# Substitutions in a minibinder against an LprI-like protein

The target was the lysozyme inhibitor LprI-like N-terminal domain-containing protein of Chromobacterium alticapitis, possibly a single domain of it: MRWPGMGKLGWIGMAGGWLMAASSVLAGPEQPEYQCGQQYRTTQDISDCLGKVVDNLELELTRYLEAAQRRIDRENDKKPDLQGEQAAWRQCVSAHCGDAYDYWRDGSIPYIEAPLCSIRLARERTHHIWEAFLTYPDSTPPLLPEPQL

The starting binder had 93 residues: DEEKEELKKKILEIFDKYEEKYKEEIENAKNKKKVYYKMYDKVLDESLKKMEELGVPGKDQGQFNLNLLTFVIKNADGKISREEFKKFLDEVI

Predicted starting complex, target first:
Amino acid sequence: MRWPGMGKLGWIGMAGGWLMAASSVLAGPEQPEYQCGQQYRTTQDISDCLGKVVDNLELELTRYLEAAQRRIDRENDKKPDLQGEQAAWRQCVSAHCGDAYDYWRDGSIPYIEAPLCSIRLARERTHHIWEAFLTYPDSTPPLLPEPQL
Amino acid sequence: DEEKEELKKKILEIFDKYEEKYKEEIENAKNKKKVYYKMYDKVLDESLKKMEELGVPGKDQGQFNLNLLTFVIKNADGKISREEFKKFLDEVI
């Protein structure tokens, strides 16, 4: 008999049968952070894997920011300049997610909570940038695909 | 299926053990959430040790690790009821 959590039923639990909120909060089987549990057993290795997910999401965010700035430059004489906003956002993320780590610092939970915090905020930021700058009020297709939350 | 039910039973026994063990510390704590996090860290460690003893594949251990910690993190007041934990086990085991 096979364990149902071996990816065959794991995403059912990940789909938030125990969450009152939206299932978008949990990683599904297609999300890269889900794969960290599949590839690694120990909390430290899982945490390191989650850190790489953060790095990739920050690269994606950079791609969306650059597209947004190019549109601004075409349409608004290079104003706003998104670099200052992004610097402020990065400081906020570092403080918020770092405070969560520092507050709990004992045990296994901070090693998972901090990178999950960063993953969540990076996805939200990318979607915010997309919504604000890369869409049109009519049926014109967005300049980049809607990023996944 | 019988193996899954036995594993869930053993993990639930671990959960019950640590709830009793930490009962006084929780009652006396100014920051109960910190004590719950410490308690569930022990539940995780002992559950993973039990899974290793029973020959559960490493990837299922890793997935349990990530799923349990994520479940604990999402709980705003830090406490997981016995019923919530049973539901969690049914969903991830």
């Amino acid at each position: 008999m096979r364990w149902p959590g071996m990816g065959k039923l794991g995403w059912i639990g990940m789909a938030g049968g125990w969450l009152m909120a939206a299932s978008s909060v949990l990683a599904g089987p297609e999300q890269p952070e889900y794969q960290c549990g599949q590839q690694y057993r120990t909390t430290q290795d899982i945490s390191d894997c989650l850190g790489k997910v953060v790095d990739n999401l920050e690269l994606e965010l950079t791609r969306y920011l650059e597209a947004a700035q190019r549109r601004i430059d075409r349409e608004n004489d290079k104003k706003p300049d998104l670099q200052g906003e992004q610097a402020a956002w990065r400081q906020c993320v570092s403080a918020h997610c770092g405070d969560a780590y520092d507050y709990w610092r004992d045990g296994s939970i901070p090693y998972i909570e901090a990178p999950l915090c960063s993953i969540r905020l990076a996805r939200e930021r990318t979607h915010h940038i997309w919504e604000a700058f890369l869409t049109y009020p009519d049926s014109t297709p967005p300049l980049l695909p809607e990023p996944q939350l | 299926d019988e193996e899954k039910e036995e594993l869930k039973k053993k993990i639930l026994e671990i959960f019950d053990k640590y709830e009793e063990k930490y009962k006084e510390e929780i009652e006396n704590a100014k920051n109960k959430k910190k004590v719950y996090y410490k308690m569930y860290d022990k539940v995780l460690d002992e559950s993973l040790k039990k899974m290793e003893e029973l020959g559960v594949p490493g990837k299922d251990q890793g997935q349990f690790n990530l799923n349990l910690l994520t479940f604990v993190i999402k709980n705003a007041d830090g406490k997981i009821s016995r019923e919530e934990f049973k539901k969690f086990l049914d969903e991830v085991i």

The binder met the target mainly through its second and third helices. Helix 2 lay along target Y103 to I109. Helix 3 ran from target Y34 to I46 across to I109, I112 and E113. All structures and outcomes here were computed, and none was measured.

## Trial 1: E52Q/G58I

Binder E52, in helix 2, had no stable target contact, and G58, in helix 3, only grazed target R41. The binder bearing E52Q/G58I was predicted to engage the target more tightly than the starting design, and became the running best. I58 rested against R41, Q52 brushed it, and binder Q61 gained a hydrogen bond to it. Isoleucine may have covered the arginine's aliphatic stem, though neither substitution was tested alone.

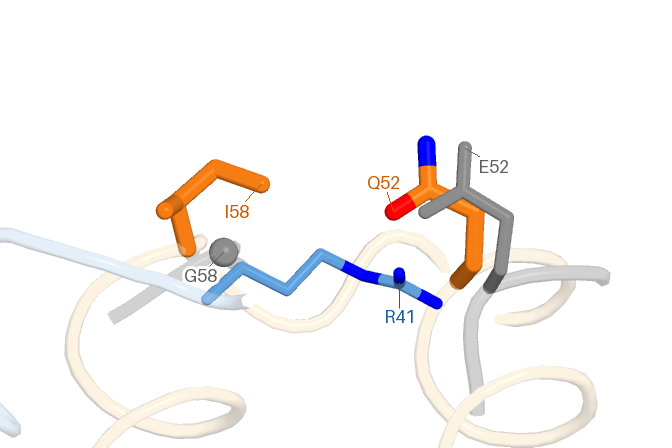
E52Q/G58I near target R41, with old side chains gray, new ones orange and target residues blue. These views use one predicted model apiece and draw its polar contacts as dashes; only those that persist from model to model count as bonds in the text.

## Trial 2: Y37S

Binder Y37, in helix 2, lay against target W104 and I109. The model gave reason to expect stronger binding with Y37S, which was carried forward. Serine still touched W104 and hydrogen-bonded to the D106 backbone. The pose shifted, and binder K34 formed a salt bridge with D106. Removing the bulky ring may have let the helix settle more favorably.

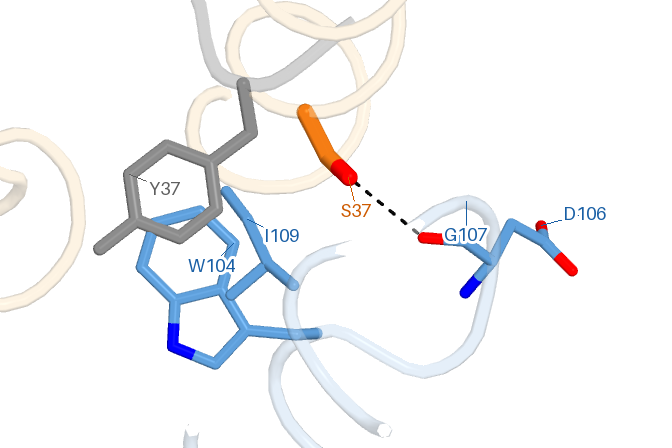
Y37S beside target W104, D106, G107 and I109.

## Trial 3: S37T

The new binder S37 contacted target W104 and the D106 backbone. In predicted binding, S37T roughly matched the running best, so serine stayed. Threonine touched W104 and I109 but lacked the hydrogen bond, suggesting that small size mattered more than that particular bond.

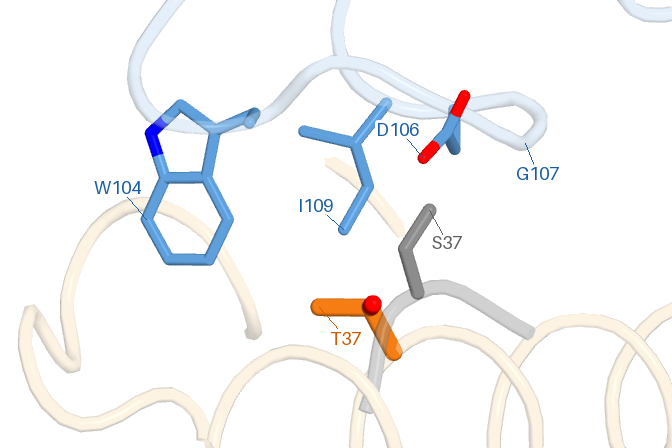
S37T with target W104, D106, G107 and I109.

## Trial 4: N65S/L69M

In helix 3, binder N65 hydrogen-bonded to target T43 and the R41 backbone and leaned on I46, while L69 touched S108 and I112. Predicted engagement fell sharply with N65S/L69M, and the pair was dropped. M69 added contact with I109, but S65 only skimmed R41 and I46, and the pose moved. Serine was probably too short to keep the hydrogen bonds, although methionine may have shared the blame.

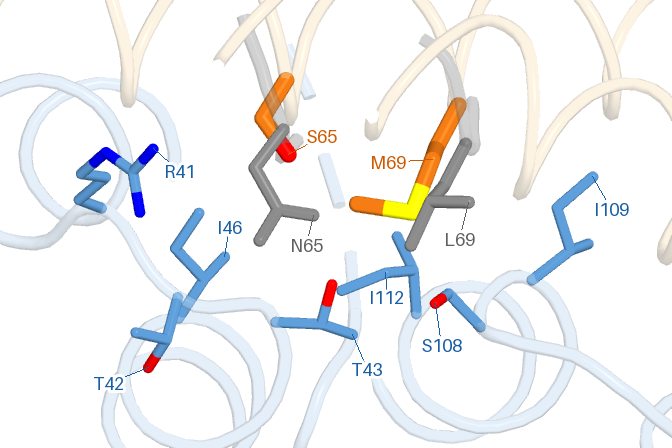
N65S/L69M among target R41, T43, I46, S108, I109 and I112.

## Trial 5: S37A/K59I

Binder S37 bridged target W104 and D106, and K59, in helix 3, lay against Q38. With S37A/K59I in place, the modelled binder bound far worse, and neither was kept. A37 retained W104 but lost the bond to D106, and I59 still touched Q38. Binder Q63 also lost its hydrogen bonds to Q38. Threonine had given up the D106 bond and Q63's bonds to Q38 without penalty, so these losses did not readily explain the drop, nor could it be assigned to either substitution.

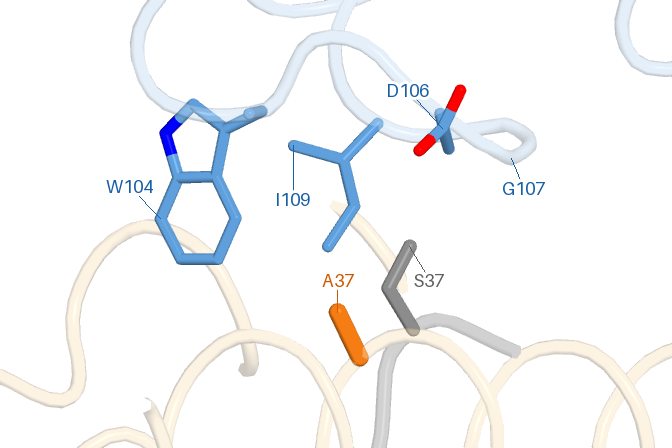
S37A beside target W104, D106, G107 and I109.

## Trial 6: S37R

Binder S37, next to target W104 and D106, was next replaced by a long, positive side chain. Carrying S37R, the design was predicted to be a weaker binder than the running best, and serine remained. Arginine touched W104 and I109 and made a salt bridge with E113, but binder K33 lost contact with Y103 and K34 lost its bridge to D106. As with tyrosine, bulk here probably hindered the seating of helix 2.

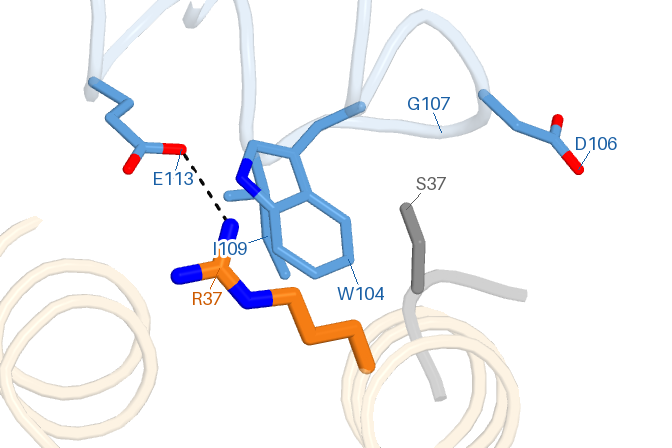
S37R with target W104, D106, I109 and E113.

## Trial 7: N65Q/K74L

Binder N65 held target R41, T43 and I46, while K74, in helix 3, lightly touched S23 to V25. The binder bearing N65Q/K74L was predicted to engage the target much less tightly, and was set aside. Q65 kept asparagine's hydrogen bonds and L74 grazed V25, but the pose shifted. The longer amide may have displaced the helix, though a cost from K74L could not be excluded.

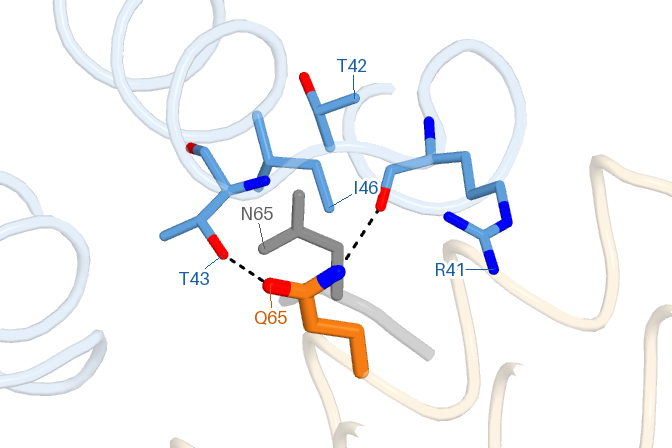
N65Q facing target R41, T42, T43 and I46.

## Trial 8: N65D

This time binder N65, with its hydrogen bonds to target T43 and the R41 backbone, changed alone. N65D was expected to make binding far weaker and was not adopted. Aspartate bonded to the T43 side chain and backbone but lost the R41 backbone. It resembles asparagine in shape, yet is charged and normally cannot donate a hydrogen bond. The position seemed to need a neutral amide of the original length.

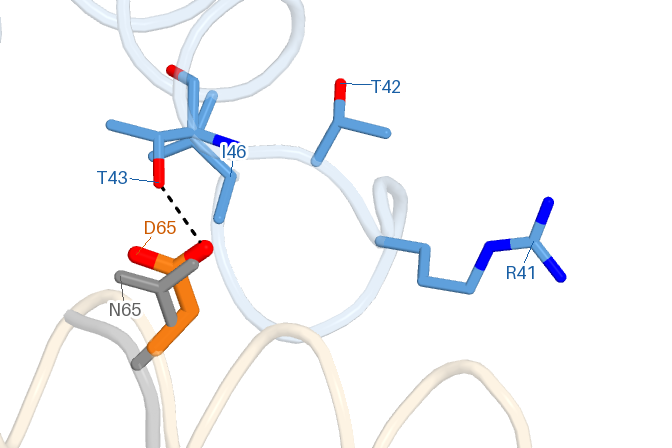
N65D facing target R41, T42, T43 and I46.

## Trial 9: K34Y

Binder K34, in helix 2, formed a salt bridge with target D106. K34Y stood about level with the running best in predicted binding, so lysine stayed. Tyrosine lay against R105 and hydrogen-bonded to D106, and a shift in pose brought other binder residues against target W3. Positive charge appeared dispensable here.

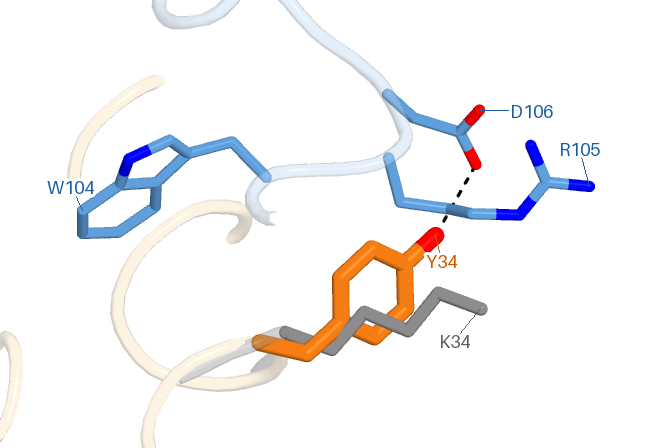
K34Y near target W104, R105 and D106, with the old binder laid onto the new pose.

## Trial 10: K49G

Binder K49, in helix 2, made only glancing contact with target R41. Computed engagement was comparable with K49G, which was not retained. Glycine was just as marginal to R41, suggesting that the lysine side chain contributed little.

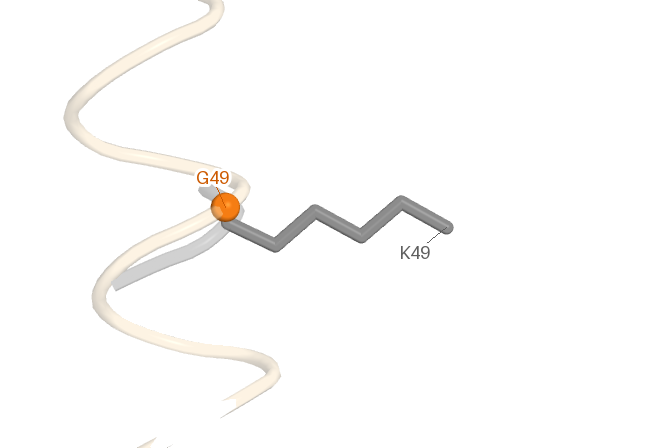
K49G, with no target residue close enough to be drawn.

## Trial 11: L69H

Binder L69 sat against target S108 and I112. With L69H in place, the binder was predicted to bind better, and it became the running best. Histidine kept both contacts, added T43 and I109, and hydrogen-bonded to S108. Its flat, polar ring plausibly suited a patch that mixes hydroxyl groups with isoleucines. The gain came even though binder K34 lost its salt bridge and S37 lost contact with W104.

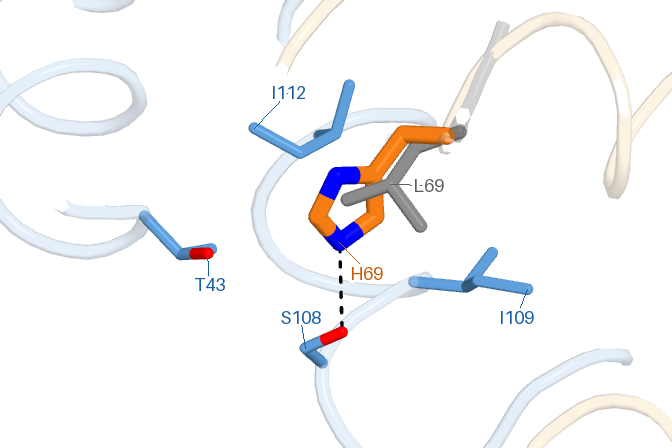
L69H among target T43, S108, I109 and I112.

## Trial 12: F71I/I73R

In helix 3, binder F71 had no lasting target contact, while I73 lay against target I109 and E113. Carrying F71I/I73R, the design was a weaker predicted binder, and the pair was discarded. I71 stayed away from the target. R73 made a salt bridge with E113 but left I109 and approached the like charge of R120. Repulsion and lost hydrophobic contact may have outweighed the bridge, or F71I may have disturbed the binder's own packing.

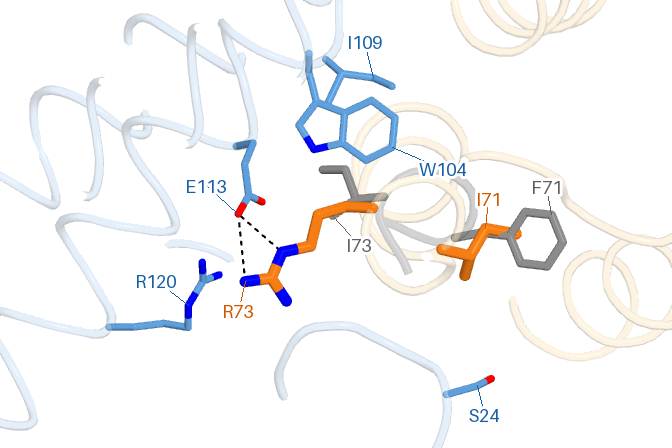
F71I/I73R with target S24, W104, I109, E113 and R120.

## Trial 13: G62A

Binder G62, in helix 3, lay just within reach of target G37, Y40, R41 and I46. The binder bearing G62A was predicted to engage the target far less tightly, so glycine stayed. The added methyl group met G37 and Q38, while neighboring binder Q63 lost its contact with Y34 and its hydrogen bond to Q38. Even alanine seemed too large for this close approach.

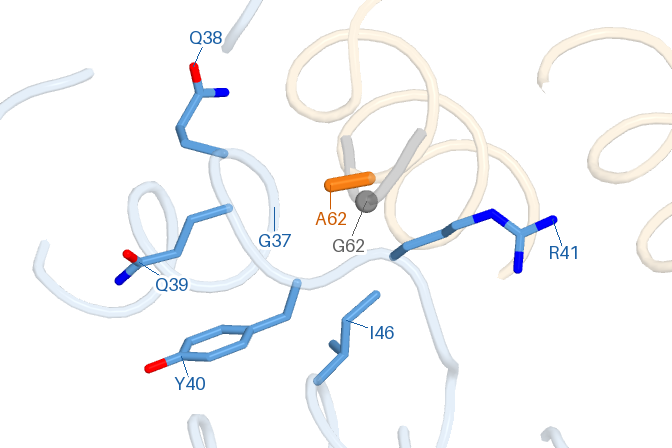
G62A against target G37 to R41 and I46.

## Trial 14: D77W

Binder D77, in the loop after helix 3, hydrogen-bonded to target Y103. D77W was expected to weaken binding and was not carried forward. Tryptophan rested on Y103 without the hydrogen bond, and its bulky ring may have been a poor substitute for a polar contact.

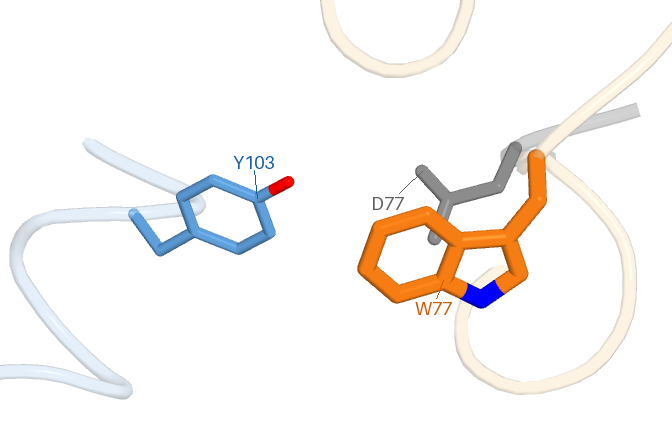
D77W beside target Y103.

## Trial 15: Q63M

Binder Q63, in helix 3, touched target Y34 and G37, hydrogen-bonded to Q38, and made a backbone-to-backbone bond with G37. Q63M roughly matched the running best in predicted binding, and glutamine remained. Methionine kept the backbone bond and lay across Y34, G37 and Q38, so nonpolar contact apparently compensated for the lost side-chain bond.

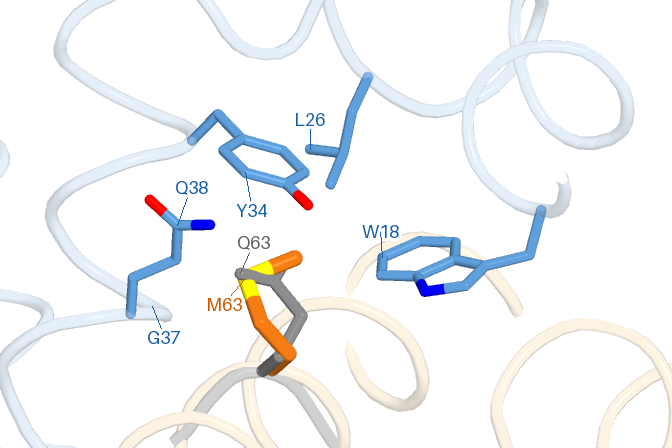
Q63M near target Y34, G37 and Q38, with the old binder laid onto the new pose.

## Trial 16: K33R

Binder K33, in helix 2, lay along target Y103 and W104 and hydrogen-bonded to the Y103 backbone. Predicted engagement was about the same with K33R, so lysine was kept. Arginine preserved those contacts and also bonded to the Y103 side chain. As in the Q63M trial, Y103 lost its bond to binder D77 and gained one to the A76 backbone, suggesting that it could accept different polar partners.

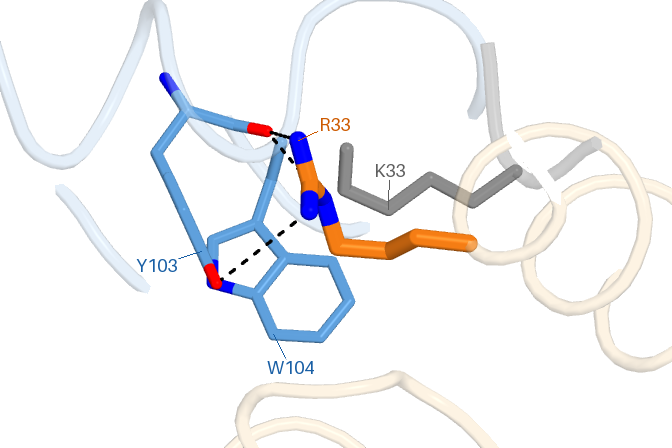
R33 replacing K33 (K33R) beside target Y103 and W104.

## The final design

The overall best came from trial 11 and carried Y37S/E52Q/G58I/L69H. It was predicted to bind far better than the starting design, with a confidently modelled interface.

Final sequence: DEEKEELKKKILEIFDKYEEKYKEEIENAKNKKKVYSKMYDKVLDESLKKMQELGVPIKDQGQFNLNLHTFVIKNADGKISREEFKKFLDEVI

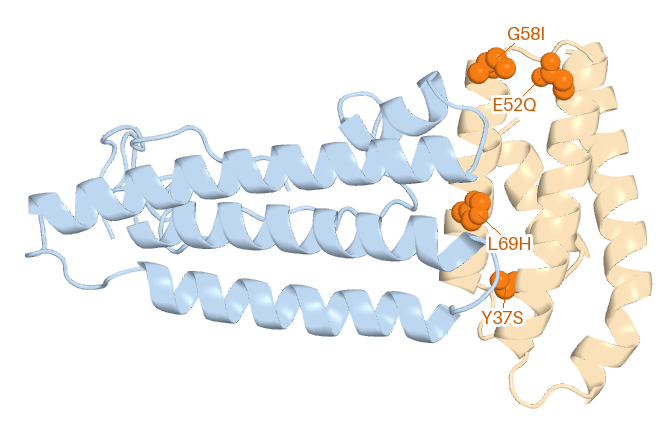
The final complex, with the target pale blue, the binder pale orange and side chains that differ from the start as orange spheres.

## What this target wants from a binder

The predictions favored an interface centered on binder helix 3: glycine at 62 beside target G37, asparagine at 65 for R41 and T43, and histidine at 69 between T43, S108, I109 and I112. They also favored isoleucine at 58 against R41 and at 73 against I109, although both were changed only in pairs. Position 63 accepted glutamine or methionine.

Along the target's Y103 to S108 stretch, the predictions favored serine or threonine at binder position 37, lysine or arginine at 33, and aspartate over tryptophan at 77. Binder D41 hydrogen-bonded to S108 in both the starting and final designs but was never varied. Positions 34 and 49 tolerated the substitutions tried.

The predictions argued against bulk at 37, even a methyl group at 62, and replacing the asparagine at 65. Both designs that gained an arginine salt bridge to target E113 had weaker predicted binding, so a close fit appeared to matter more than an added charge pair.